# Editing a minibinder against a Calditrichota four helix bundle protein

The target is a four helix bundle protein from a Calditrichota bacterium.

Target sequence: MRNYDLQERLICLSLSIIDLVKLIKKDFTGMHLSKQLIRSGTSITLNYGEAQNAESRSDFVHKLSIILKELRESFACIELLIRSNLLNNEAARRVQNEIDQMIAILYKSQQTALKNRKKS

Starting binder: MDREERNANQIAALARLVILLFRRLVSENNPNSRELFKELADILKDFASRLSKEQRKAVVKAIRDFAKEFRSDNGDDDEDEFLDEFIALFQ

Structure prediction before any mutation:
């Protein structure tokens, strides 16, 4: 996958997460989880931007670990919202599926970078 | 890809993301959207603090250049005020 394709997919994923946040029922719990989801969901794209400018392979691997953590947090936050009946299932599950695909792609990229990283 | 090209790609991605996020949040002017906008602004402020002075200048320039195309289609001066709020985070 070409780098600009992956960057575009992450931007689109962040935008999809924002669209989901608009659909969350905004009681006390819904607002709290909305803030958490905005944070984790936008951080994936911002941190990928930093990863593109990494100073070393080791720095790149570290940045990917941060993004993977944020993706997993976004997945879990959406799951809580669905199970709490604060968010409609159908659109949310589609976004979770894209999160899973991005986790797989970025994990593979991290493993490839680890194989190619030099230690001096 | 060299460091200058990677930096340019990062700046373009950030400018695009900021403008697209801004459009999605501003279009719903209600108390909930305003609180969520504040959360997004806090996240962007933290991210901006990790950029160099030159990187922040490049982001601001990219946002303004991208927004010129956006504004010509809309013409709404209230959206310029919110966009200036985002730009201030990188200054």

Every structure and binding change here is predicted by computation, not measured.

## Around the target's I38 and R39

The first step is N9G/I43V. Binder N9, on helix 1, grazes target Q7, while I43, on helix 2, rests against target I38 and R39. The variant is predicted to perform like the starting design, which remains the current lead. G9 makes no lasting contact and V43 keeps only R39, so the lost contacts seem dispensable here.

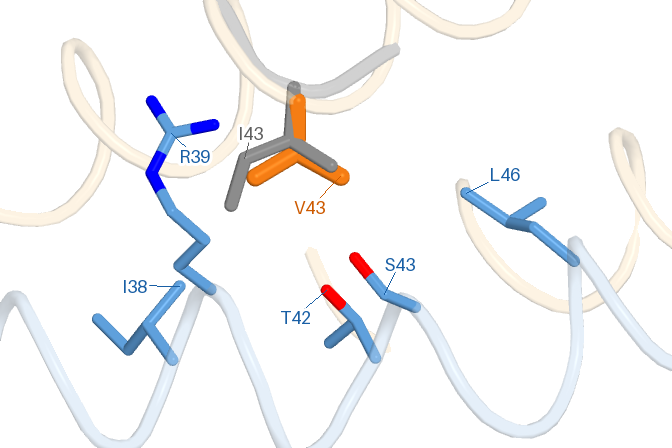
I43V beside target I38 and R39, with the old side chain gray, the new one orange and target residues blue. Each close-up shows one of several predicted models, with close polar atoms joined by dashes; only those that persist from model to model count as bonds in the text.

Next, I43V alone shortens the side chain lying on target I38 and R39. The modelled complex is about equally stable, and the lead stands. Valine again touches only R39, while binder E39 picks up I38, perhaps compensating.

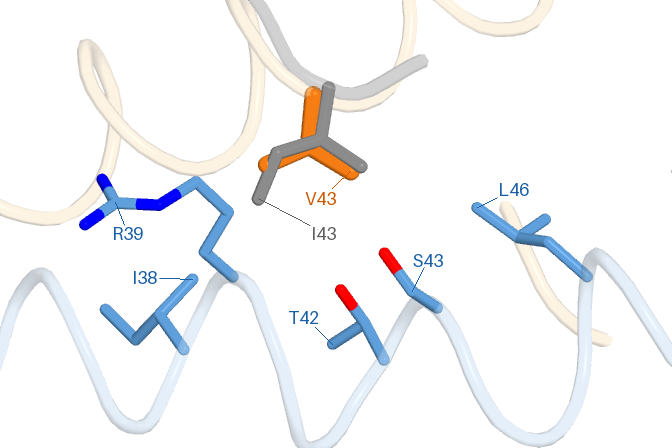
I43V with target I38, R39 and T42.

## The target's K22, M31 and E50

E28A/R50E replaces the binder's loop residue E28, which leans on target K22, and helix 2's R50, which forms a salt bridge with target E50. The binder is expected to bind far less tightly. No reliable pose emerges. Putting one carboxylate opposite another is a plausible cause, but the replacements are not separated.

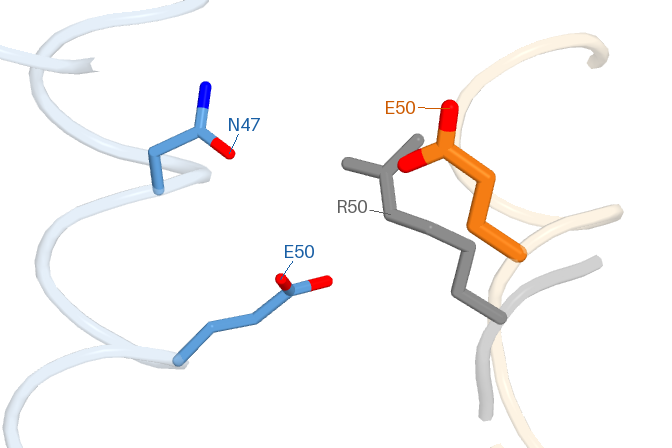
R50E with target N47 and E50.

L36R changes a helix 2 leucine nestled among target V21, M31, S34 and I38. The complex is predicted to form far less readily. Again the binder finds no convincing placement, probably because this largely nonpolar pocket cannot accommodate a long, charged side chain.

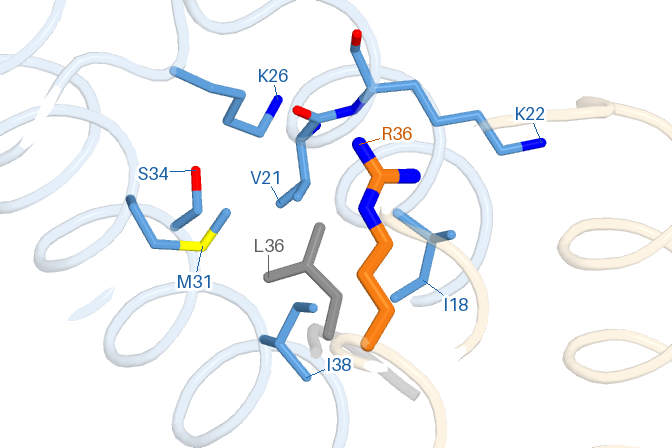
L36R, overlaid on the earlier pose, with target V21, M31, S34 and I38.

## Around the target's T45 and L46

In L17N/F47H, helix 1's L17 starts against target T45 and L46, and helix 2's F47 against target L46 and E50. The pair likely favors complex formation and becomes the current lead. N17 lies against target I11 and T45. H47 keeps the phenylalanine's partners, adds target N47 and hydrogen bonds to E50, while binder S27 gains a hydrogen bond to target K22. A ring that both packs and donates a hydrogen bond may suit this partly polar patch, though neither replacement can take sole credit.

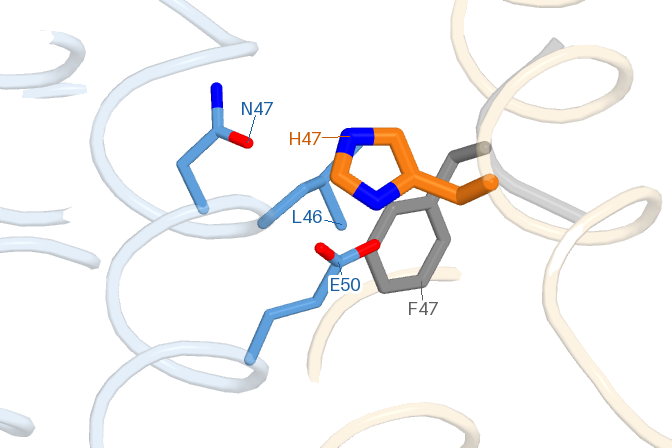
F47H with target L46, N47 and E50.

## Helix 1 and the loop beside the target's K22

I19W enlarges a helix 1 residue with no persistent target contact. Introducing it raises the predicted affinity, so the current lead now carries L17N/I19W/F47H. The tryptophan does not engage the target either, although binder R50 now packs against target E50 and L36 leaves target K35. Any benefit is presumably indirect, and the contacts do not explain it.

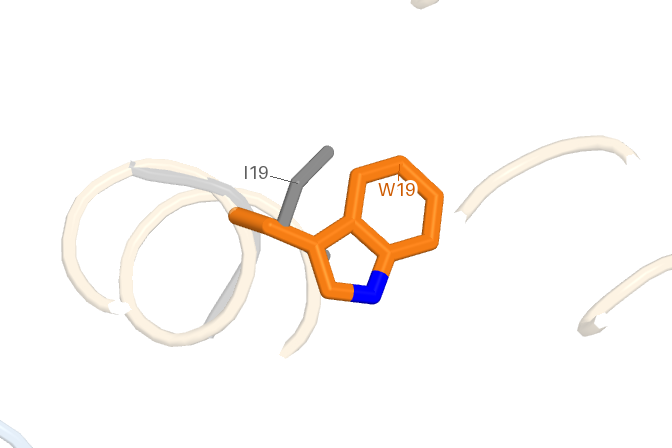
I19W, with no target residue near enough to show.

P31E replaces a loop proline that stands clear of the target. The variant is predicted to underperform the lead. E31 also stays clear, but binder Q10 loses its hydrogen bond to target N53, and R50 its packing on target E50. Proline's rigidity may help set the loop's shape.

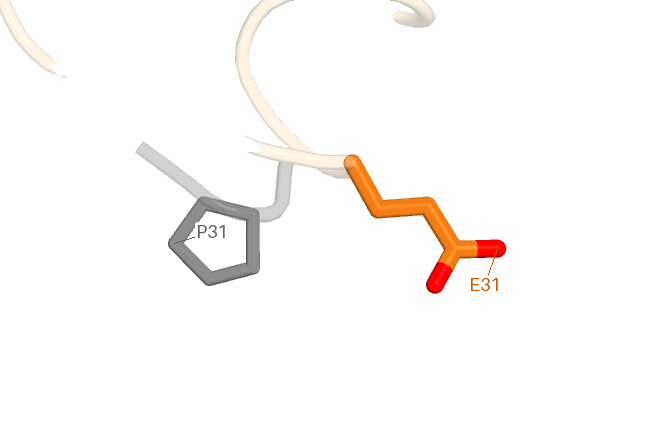
P31E, with no target residue close by.

E28S alters a loop glutamate that, in the current lead, no longer holds a steady target contact. The modelled complex is far less stable. Serine makes no contact either, and the loss of binder R50's packing on target E50 hardly explains so large a drop. Attraction toward the target's lysines may matter, in which case E28A could have contributed to the earlier loss.

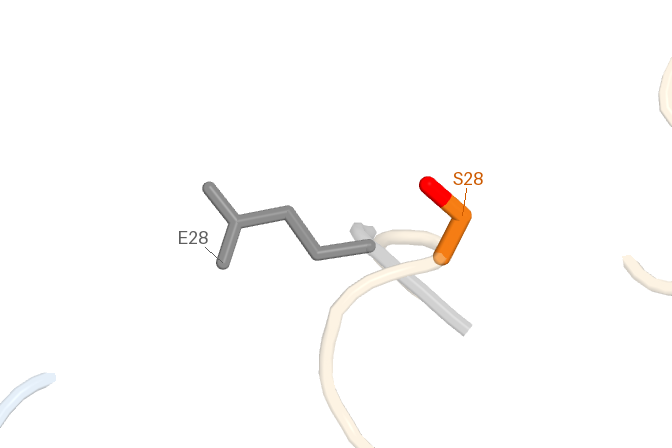
E28S, with no target residue within drawing range.

N30I replaces a loop asparagine that just brushes target K22. The binder is expected to bind far less tightly. I30 packs against K22 and binder E28 forms a salt bridge with it, but R24 loses its backbone hydrogen bond to that lysine, L25 leaves target I18, and N32 leaves target K26. A branched, nonpolar residue probably disturbs the turn that positions these neighbors.

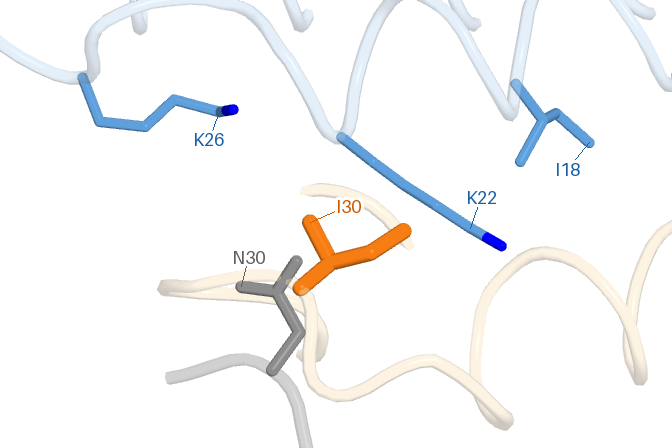
N30I with target I18, K22 and K26.

L25I/V26A changes the end of helix 1, where L25 touches target I18 and V26 has no regular target partner. The complex is predicted to form far less readily. I25 retains I18, A26 makes no contact, and binder Q10's hydrogen bond to target N53 disappears. Poorer packing within the binder is one possible cause.

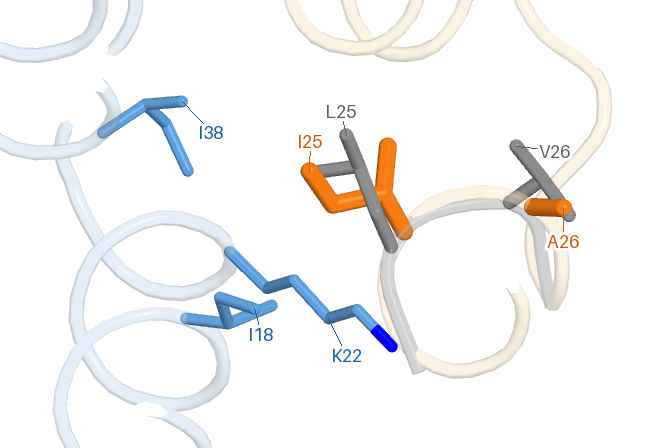
L25I/V26A with target I18, K22 and I38.

## The target's R39, the binder's loop and the N53 edge

M1R/D42E replaces the binder's N-terminal methionine, which is free of the target, and helix 2's D42, which scarcely reaches target R39. The pair likely leaves complex formation unaffected, and the lead is unchanged. R1 stays free, while the longer E42 forms a salt bridge with R39. That gain may be offset by binder Q10 losing its hydrogen bond to target N53.

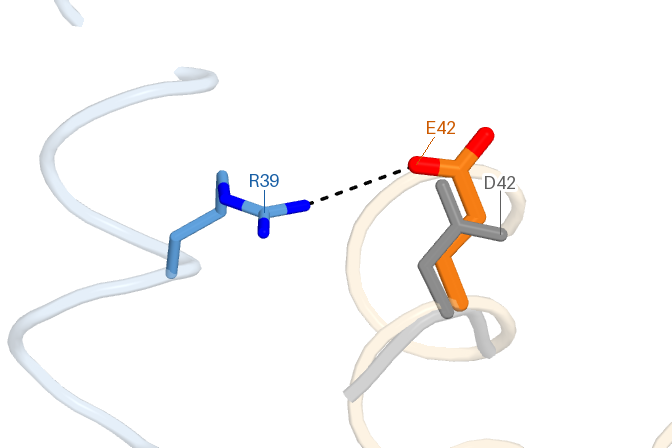
D42E with target R39.

N29G removes a loop side chain with no sustained target contact. It sharply lowers the predicted affinity. G29 makes no contact, binder L21 gains target S14, and R50 stops packing on target E50. These shifts explain little, but glycine may leave the loop too flexible.

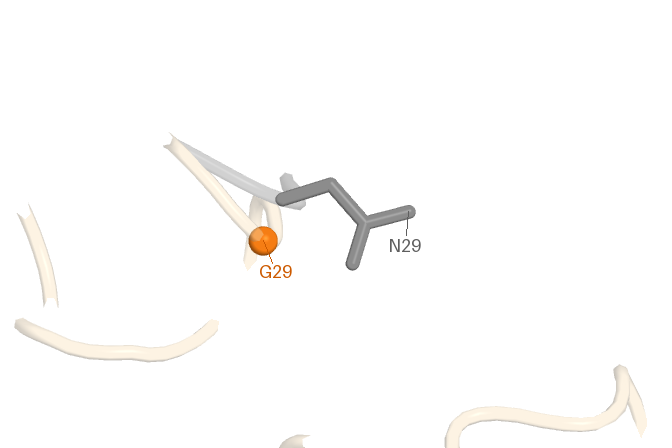
N29G, with no target residue near enough to show.

Q10I/N30I replaces helix 1's Q10, which packs and hydrogen bonds with target N53, and the loop's N30, at the fringe of target K22. The variant is predicted to fall far behind the lead. The pose shifts: I10 meets target Q7, I30 has no stable contact, and binder N17 loses target I11 and T45. Since N30I is very costly alone, the loss cannot be pinned on Q10I.

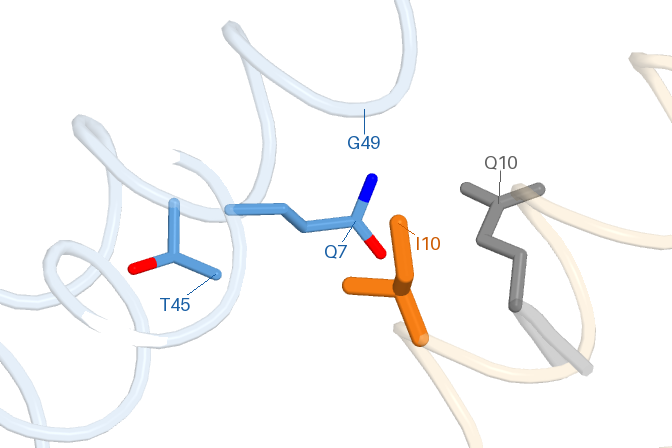
Q10I with target Q7, T45 and G49, the old binder overlaid on the new pose.

## Helix 2 along the target's R39

I43V is now tried in the current lead, where I43 rests on target R39. The modelled complex is less stable. V43 touches target R39 and S43, so the contacts offer no obvious reason. The same replacement is neutral in the starting design, suggesting that tolerance depends on the surrounding sequence.

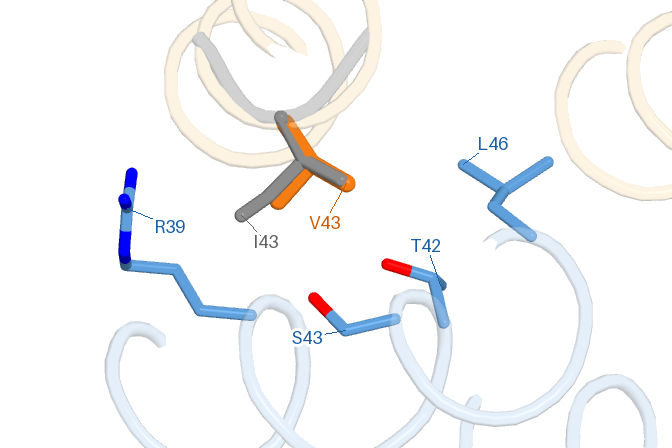
I43V with target R39, T42 and S43.

D42E/K61R pairs a replacement at D42, only just touching target R39, with one at helix 3's K61, which has no steady target partner. The binder is expected to bind about as tightly, and the pair is not kept. E42 again forms a salt bridge with R39, R61 makes no contact, and binder R50 loses its packing on target E50. Binder E39 already pairs with R39, so another carboxylate may add little.

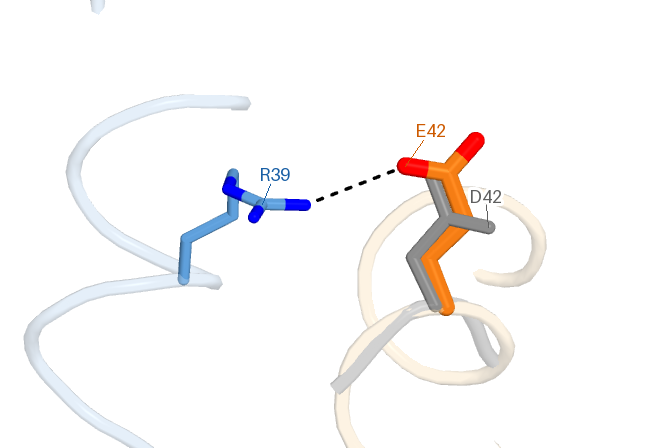
D42E beside target R39.

S33A removes a hydroxyl near the start of helix 2, at a position that does not hold the target. The complex is predicted to form far less readily. No dependable pose remains. Serine may stabilize the helix's start by hydrogen bonding within the binder, though target contacts cannot confirm this.

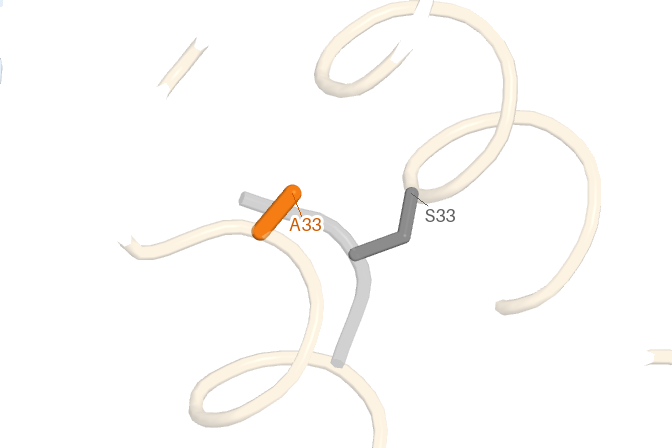
S33A, with no target residue close by.

## The target's I11, L15 and I18

L20W enlarges a helix 1 leucine that sits against target I11. It likely disfavors complex formation. W20 gives up I11 and merely skims target L15, while binder Q10 loses its hydrogen bond to target N53. The indole seems too bulky to settle where leucine does.

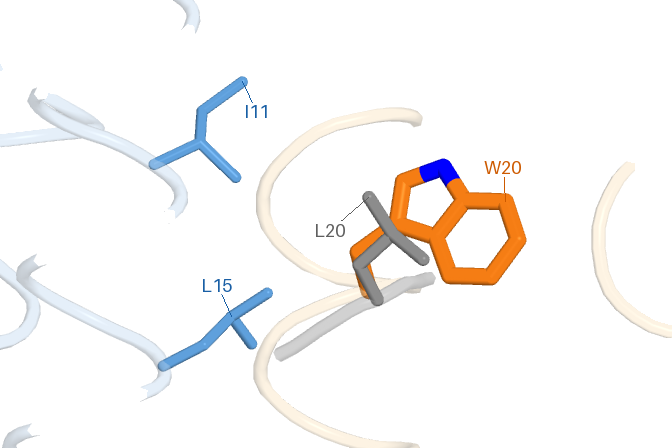
L20W with target I11 and L15.

L25I alone moves the branch point of the side chain touching target I18. Predicted affinity stays about the same, so the lead is retained. I25 reaches both target I18 and I38, while binder L21 loses I18, apparently an even trade. This points to V26A, alone or in combination, as the source of the earlier L25I/V26A loss.

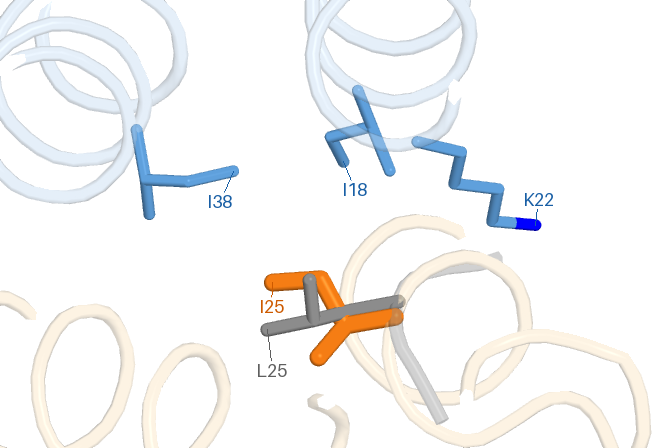
L25I with target I18, K22 and I38.

L21F replaces a helix 1 leucine seated among target I11, I18 and T42. The variant is predicted to perform far below the lead. F21 leaves I11 and spreads across target S14, L15, I18, T42, T45 and L46. Despite this wider reach, the rigid ring probably crowds a groove that leucine already fits.

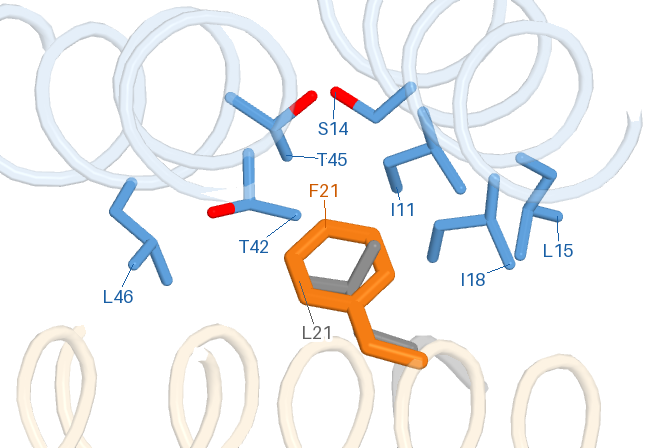
L21F with target S14, L15, I18, T42, T45 and L46.

## What the target asks of a binder

The best design carries L17N/I19W/F47H and is predicted to bind far better than the starting design, with a confidently modelled interface.

Final binder: MDREERNANQIAALARNVWLLFRRLVSENNPNSRELFKELADILKDHASRLSKEQRKAVVKAIRDFAKEFRSDNGDDDEDEFLDEFIALFQ

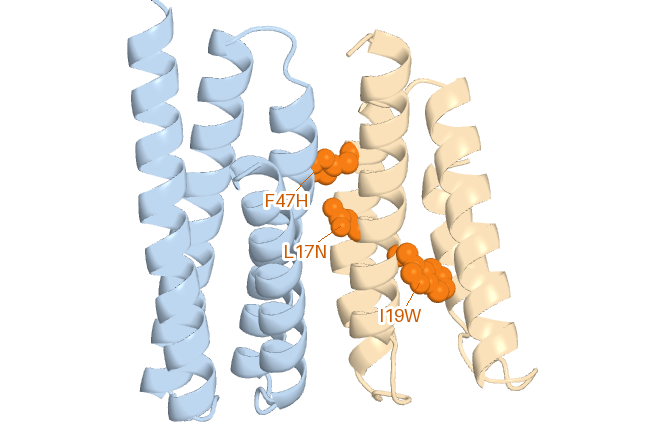
The final complex, with the target pale blue, the binder pale orange and the side chains that differ from the start as orange spheres.

The predictions favor medium-sized aliphatic side chains against the target's nonpolar face: binder L20 on I11, L21 among I11, I18 and T42, leucine or isoleucine at 25 on I18, and L36 by V21 and S34. Binder L40, I43 and L44 continue this packing along target T42, R39 and L46. Aromatic bulk at 20 or 21, arginine at 36 and, in the final background, valine at 43 are best avoided.

Around that center, the modelled interface uses complementary charges. Binder R16, R24 and R50 meet target E8, D19 and E50, while binder E35 and E39 meet target K35 and R39. Binder Q10 hydrogen bonds to target N53, and N17 and H47 are favored as a pair, with the histidine hydrogen bonding to target E50. An extra salt bridge from position 42 brings no predicted gain in the combinations tried.

The predictions also depend on binder residues with little or no target contact. They favor W19, retaining E28 through P31 and S33, and probably retaining V26, which suggests that the loop's shape matters as much as the side chains facing the target.